# Substitutions in a minibinder against a pterin pyrophosphokinase

The starting design was a 71-residue helical minibinder modelled against 2-amino-4-hydroxy-6-hydroxymethyldihydropteridine pyrophosphokinase, a folate biosynthesis enzyme, from Litorivicinus lipolyticus.

Target sequence: MWTLCSLGSNLDPIANTAKTLGTMAQWFGQVKVSPLIETDAVDVDGDHAFLNGLVRFQSELDDSALKQRLSGLEIALGRDRAHPDSKTRARPMDIDILARAATLDALRVTESTPYLDQMLASEAGGLSNPRWSVRVGDGLLGQKSATVYFDHGTGQVRVVNQQPDSVQNGIQSTFTL

Starting binder: QSAAEKRFDAALEELKKLLAENGLSIDDDFFDDDDELDNLSPEVIARIRALRAAMQSYFAEMEAEQRRRRR

Modelled complex:
Amino acid sequence: MWTLCSLGSNLDPIANTAKTLGTMAQWFGQVKVSPLIETDAVDVDGDHAFLNGLVRFQSELDDSALKQRLSGLEIALGRDRAHPDSKTRARPMDIDILARAATLDALRVTESTPYLDQMLASEAGGLSNPRWSVRVGDGLLGQKSATVYFDHGTGQVRVVNQQPDSVQNGIQSTFTL
Amino acid sequence: QSAAEKRFDAALEELKKLLAENGLSIDDDFFDDDDELDNLSPEVIARIRALRAAMQSYFAEMEAEQRRRRR
Repeated sequence: MWTLCSLGSNLDPIANTAKTLGTMAQWFGQVKVSPLIETDAVDVDGDHAFLNGLVRFQSELDDSALKQRLSGLEIALGRDRAHPDSKTRARPMDIDILARAATLDALRVTESTPYLDQMLASEAGGLSNPRWSVRVGDGLLGQKSATVYFDHGTGQVRVVNQQPDSVQNGIQSTFTL
Repeated sequence: QSAAEKRFDAALEELKKLLAENGLSIDDDFFDDDDELDNLSPEVIARIRALRAAMQSYFAEMEAEQRRRRR
């Protein structure tokens, strides 16, 4: 079963996104990751913007079991409380299941929010304009779509960035979503 | 499944059981703030915190394992 999740973090977002993606790769074998984008927070402090992305992976866990395991990951990433004097509601990592389907092409989201539309548009363009670069295992991601996978032979988490679309050069793209 | 993953899963299963015994679910947002734990006995709170810490150690354990295997 293919699963689509959104990720969002406004507390140590580089570190917590890296831990999330590395863990998902270890658990699910590979995780397809969208470009990461910055979205505005609803709180009073605009400097606490969210780092957001979309992830796709396969899992044989049923809906309840998958939700509980992802909730466990959120708990493990846990709030280190923002500074005691802060009024900001800190989110080390929010993981939301948006859709599940038998095939990757069948993943559809039936509800839309402004930030979800923004993430989908960034993914369709193949690049975003984020200021974020996130190290996961031996690679960097965030500016374009990537696959994070666990290499069982070496025990390493690795990153493969999706190559840009080569239509301008007349080369047909071989990437799949 | 790595040893770190097995320890994470074991702590998670214990946490799920402890929460259910107290009428709670791991799917709730009550871990966003420690104030949500105020209605539980001190002994239950201490166990929840210990299980959370065991789950949190997963990341350091996996990082150490990866570093060791690169060398």

Binder helices 1 and 4 lay against the target helices carrying K19 to W27 and K67 to L77. Helix 2 reached target R91, and the end of helix 4 met target G155 and Q156. All structures and outcomes here are predictions, with no affinity measurements behind them.

Each variant was built on and compared with the current lead, initially the starting design. Residues belong to the binder unless labelled as the target's.

## L12F and F31I

This variant, altering helices 1 and 2, ranked worse. F12 packed against target Q68 and G72, which leucine had only grazed, while I31 traded target I75 for A82. The pose shifted and F8 lost its packing, with neither substitution clearly responsible.

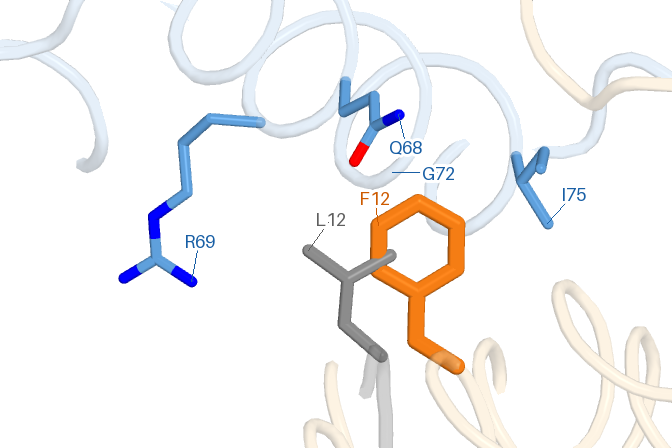
L12F with target Q68, R69, G72 and I75, showing the old side chain in gray, the new in orange and the target in blue. Throughout, dashed lines are the polar contacts of just the one model drawn; the description keeps to bonds found in a majority of the models.

## D32E and F59I

The pair was expected to hurt. In helix 4, F59 had covered target K19, L73, A76 and L77, whereas isoleucine reached only target T23, probably filling this largely nonpolar patch poorly. In helix 2, residue 32 switched its salt bridge from target R91 to R79.

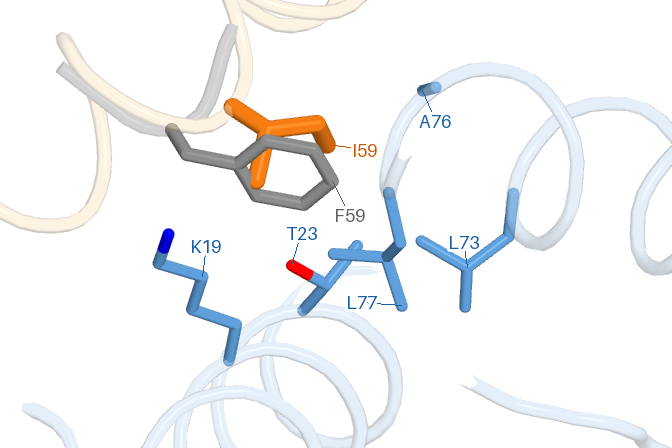
F59I with target K19, T23, L73, A76 and L77.

## Q1H and E5L

This N-terminal pair was inferior by the score. L5 still rested on target W27 but, lacking a charge, gave up the salt bridge to target R69, a plausible cost. Residue 1 went from marginal contact to none that persisted.

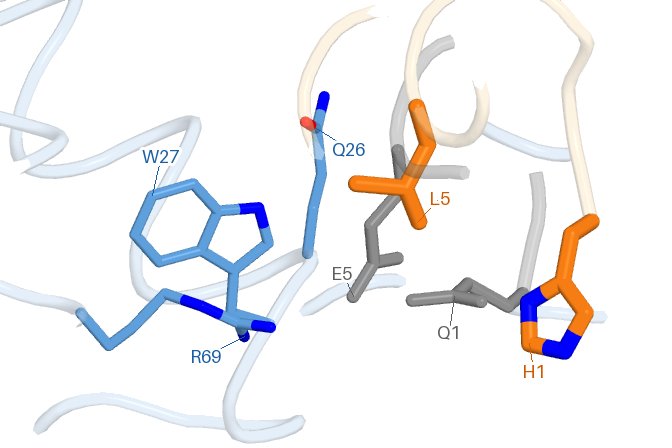
E5L and Q1H with target Q26, W27 and R69.

## E5D and L12Q

These helix 1 substitutions ranked far worse. The shorter D5 lost the bridge to target R69 and hardly reached target W27. Q12 hydrogen-bonded to the backbone of target Q68, but K16 and I26 lost their contacts with that residue.

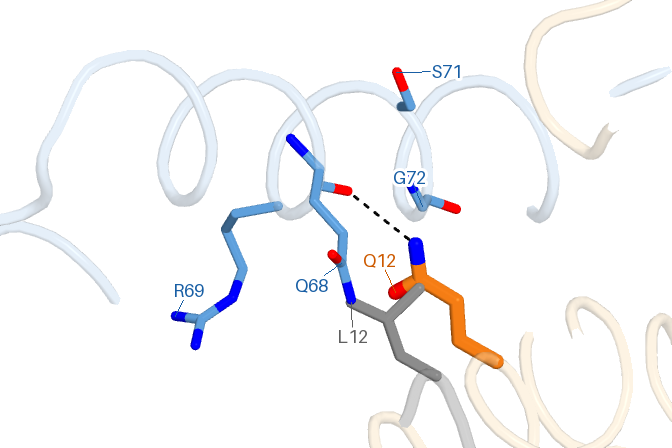
L12Q with target Q68, R69, S71 and G72.

## D27T and F59A

Together these were predicted to destabilize the complex greatly. Alanine lost all of F59's packing, presumably leaving the patch uncovered, and Y58 lost its hydrogen bond to target W27. Loop residue 27 went from glancing contacts to resting on target K67.

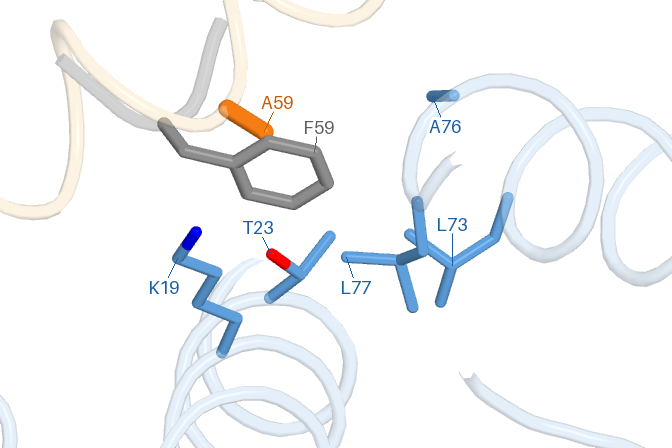
F59A with target K19, T23, L73, A76 and L77.

## F8Y and D32E

The variant was far inferior by the score. In helix 1, Y8 stayed on target W27 but replaced packing on target G72 with hydrogen bonds to the backbone of target G72 and L73. E32 bridged target R89 as well as R91. The added polar contacts did not explain the decline, though a hydroxyl may fit poorly against this helix.

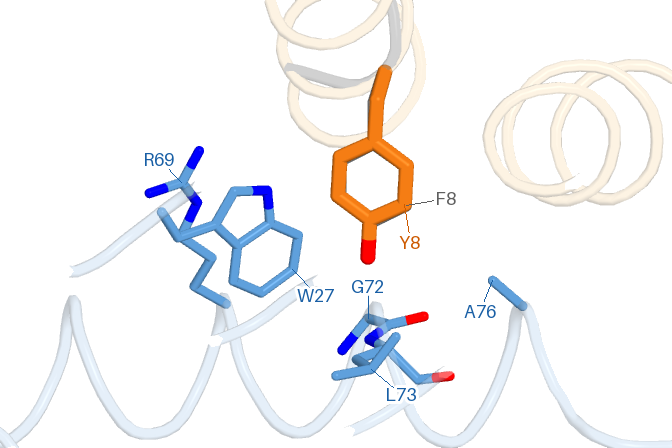
F8Y with target W27, R69, G72, L73 and A76.

## D27Q and F59D

This combination was expected to hurt badly. D59 exchanged the ring's broad packing for a hydrogen bond to target T23, putting a charge beside nonpolar surface, where shedding water is likely costly. Residue 27 remained peripheral.

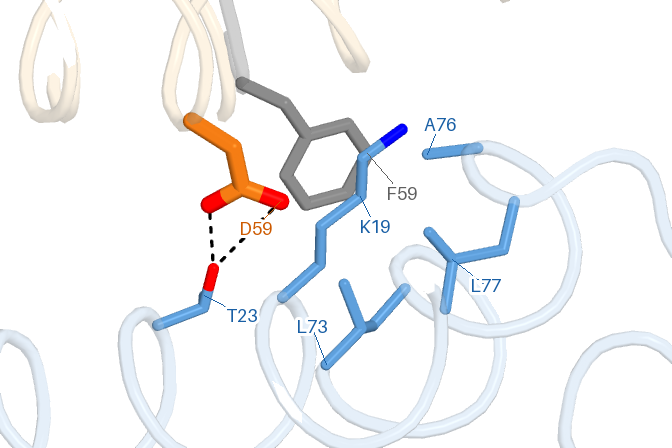
F59D with target K19, T23, L73, A76 and L77.

## L12Y and Q66I

The design ranked far worse. Y12 spread over target Q68, S71, G72 and I75, while K16 and I26 lost hold of target Q68, suggesting crowding. Late in helix 4, residue 66 lost its backbone hydrogen bond with target Q156.

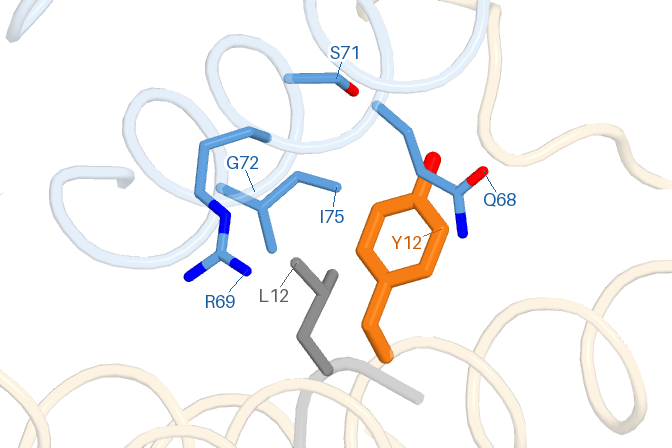
L12Y with target Q68, R69, S71, G72 and I75.

## E5W and F8Y

Substantial destabilization was predicted for this pair. W5 packed on target T23 and W27 and hydrogen-bonded to target Q26, but forfeited the salt bridge. Y8 again bonded to the backbone of target G72, and Y58 lost contacts, perhaps crowded by the larger rings.

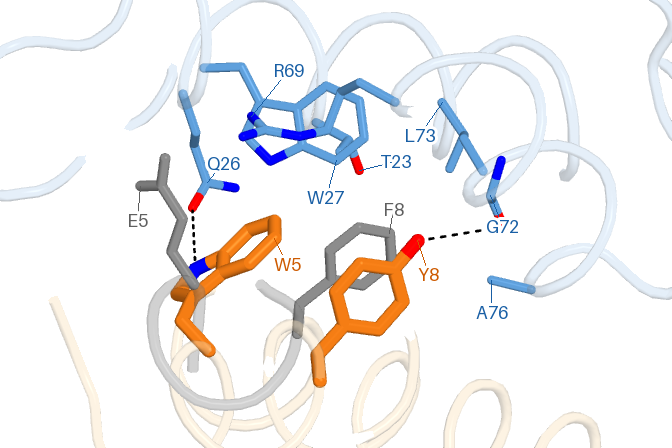
F8Y and E5W with target T23, Q26, W27, R69, G72, L73 and A76.

## F8V and R70N

The result was far inferior by the score. Valine, apparently too short to replace the ring, made no lasting target contact. At the end of helix 4, N70 lost arginine's hold on target Q156. The pose moved, and E5 lost both its partners.

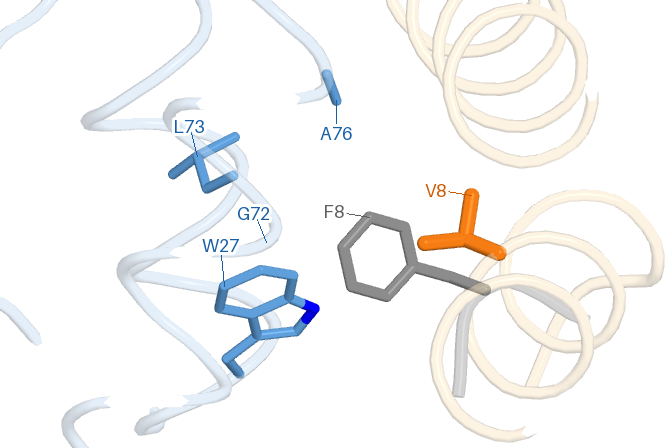
F8V with target W27, G72, L73 and A76.

## D32E and R52K

This variant ranked about the same. In helix 4, lysine packed on target I75 as arginine had. E32 lost the bridge to target R91, which suggested that the bridge was dispensable and that D32E's earlier partners had caused those declines.

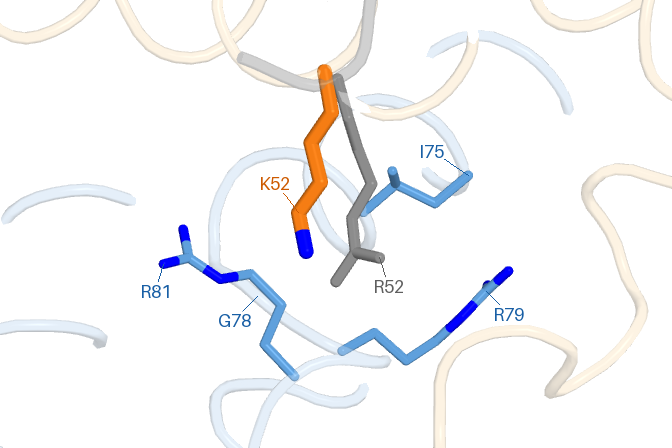
R52K with target I75, G78, R79 and R81.

## D32Y and R52F

These were expected neither to help nor to hurt. Y32 replaced the salt bridge with packing on target R79 and R91 and a hydrogen bond to target D94. F52 still lay on target I75, a contact that seemed to need only a sizeable hydrocarbon surface.

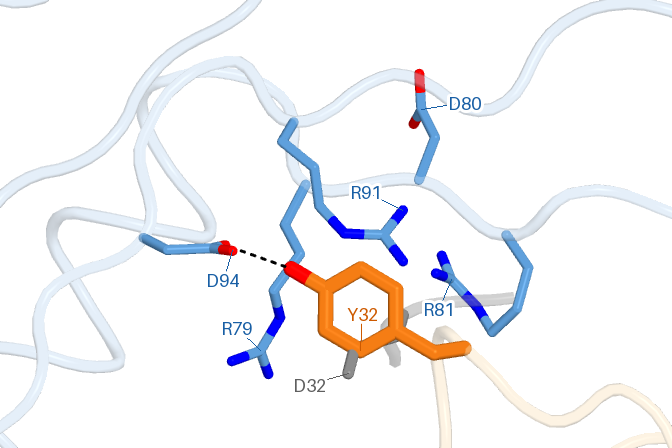
D32Y with target R79, D80, R81, R91 and D94, the old binder superimposed on the new pose.

## Q66R and R70N

This helix 4 pair ranked better and became the current lead. Q66 had made a backbone hydrogen bond with target Q156; the longer arginine packed on target G22, T23 and V157 and hydrogen-bonded to target T23 and Q26. N70 kept packing on target Q156, reached target G137 and bonded to the backbone of target V157.

Tying the target's helix and strand together plausibly outweighed the loss of E5's salt bridge, though neither substitution was tested alone. R70N's success here pointed to F8V as the earlier liability.

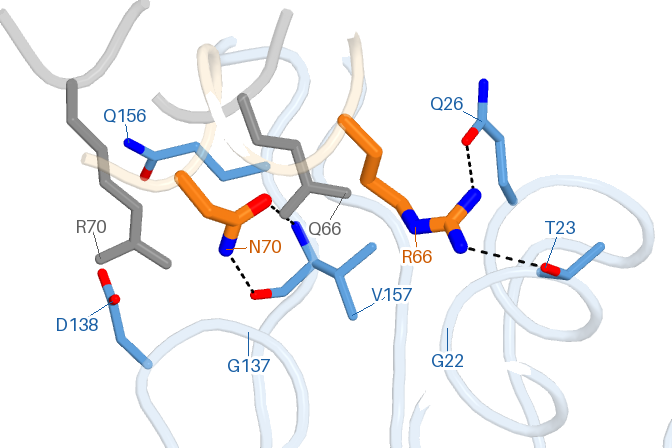
Q66R and R70N with target G22, T23, Q26, G137, D138, Q156 and V157.

## L12F and F59H

The score showed little difference from the new lead. F12 packed on target Q68 and G72, as leucine now did. H59 lost target K19 and L77 but kept L73 and A76 and hydrogen-bonded to T23. A flat ring may have preserved enough coverage, unless L12F masked a cost.

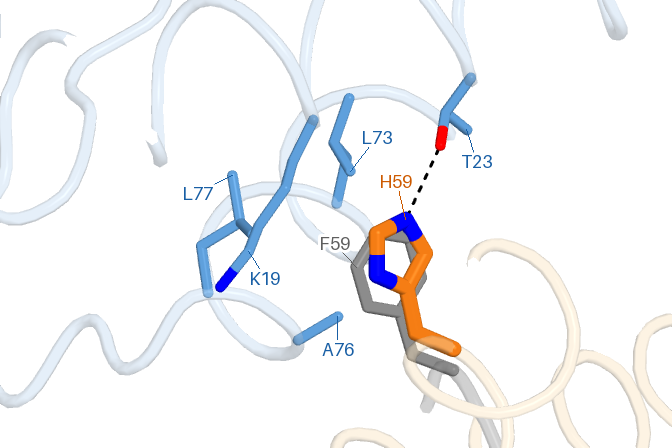
F59H with target K19, T23, L73, A76 and L77.

## F31I and D34P

Predicted stability was essentially unchanged. F31 had packed on target D80 in this lead, and isoleucine only brushed it. In helix 3, neither aspartate nor proline engaged the target consistently, so little seemed at stake.

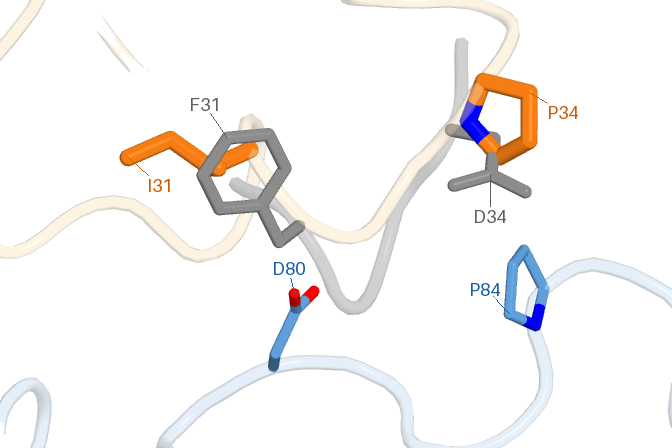
F31I and D34P with target D80 and P84.

## L12F and R49D

The pair was predicted to stabilize the complex and was carried forward. In helix 4, R49 had had no regular partner, whereas D49 formed a salt bridge with target R81 despite lying near the like-charged target D80. F30 and F31 gained packing on that loop, and E5 regained target R69.

F12 kept leucine's contacts with target Q68 and G72. Charge reversal beside an arginine-rich loop was thus the likelier source of the gain, though it was not isolated.

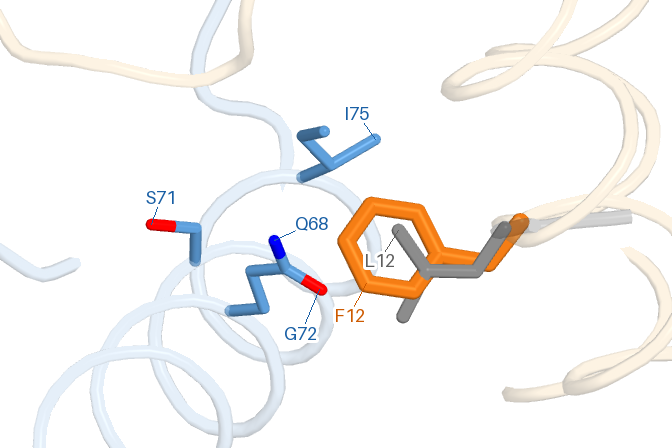
L12F with target Q68, S71, G72 and I75.

## D9G and Q56D

This variant ranked far worse and could not be placed reliably on the target. D9 in helix 1 had bridged target R69, while Q56 in helix 4 had packed on target A76 and bonded to the backbone of target I75. Glycine tends to loosen helices and aspartate lacks glutamine's hydrogen-bond donor, so either could have been responsible.

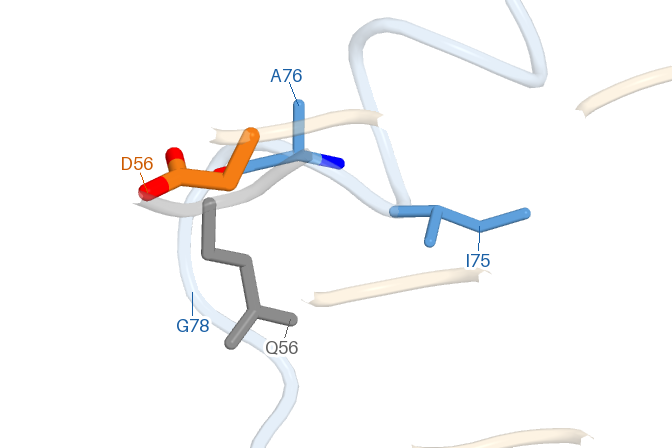
Q56D with target I75, A76 and G78.

## I26L and R69N

The variant was level with the current lead by the score and was not adopted. In the loop, L26 packed on target I75, which isoleucine had only skimmed. In helix 4, N69 preserved arginine's contacts with target G155 and Q156 and added a bond to the former's backbone, suggesting the charge was unnecessary.

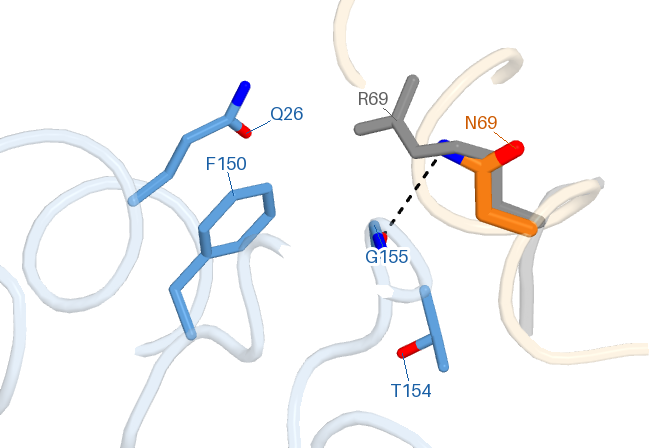
R69N with target Q26, F150, T154 and G155.

## The resulting design and what the target favors

The best design carried L12F, R49D, Q66R and R70N. It ranked far better than the start and had a confidently predicted interface.

Final binder: QSAAEKRFDAAFEELKKLLAENGLSIDDDFFDDDDELDNLSPEVIARIDALRAAMQSYFAEMEAERRRRNR

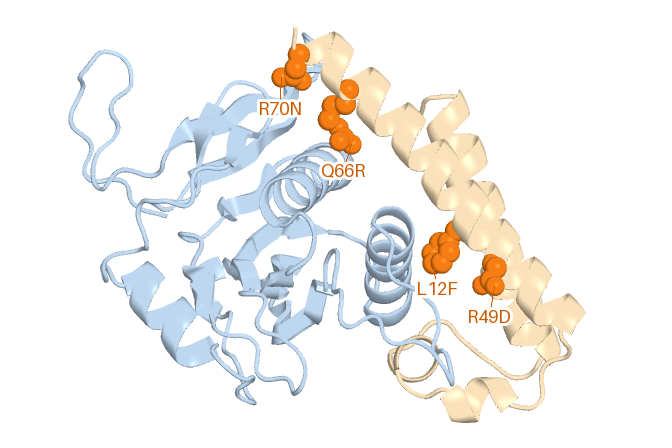
The final complex, with the target in pale blue, the binder in pale orange and substituted side chains as orange spheres.

Within these paired substitutions, the predictions favored aromatic cover for the target helix bearing G72 to L77. Phenylalanine suited position 8, where every tyrosine or valine variant ranked far worse. Position 59 favored a ring, with histidine tolerated and isoleucine, alanine and aspartate best avoided. Position 12 accepted leucine or phenylalanine, while glutamine and tyrosine appeared only in much poorer variants.

Around that core, the predictions favored a long hydrogen-bond donor at 66 for target T23 and Q26, paired with a short amide at 70 for the backbone of target V157, and an acid at 49 facing target R81. They also supported keeping E5 and D9 near target R69, and Q56 against target I75 and A76. Positions 26, 31, 32, 34, 52 and 69 looked more permissive. Extra hydrogen bonds gave no predicted advantage where they came at the expense of the core's aromatic packing.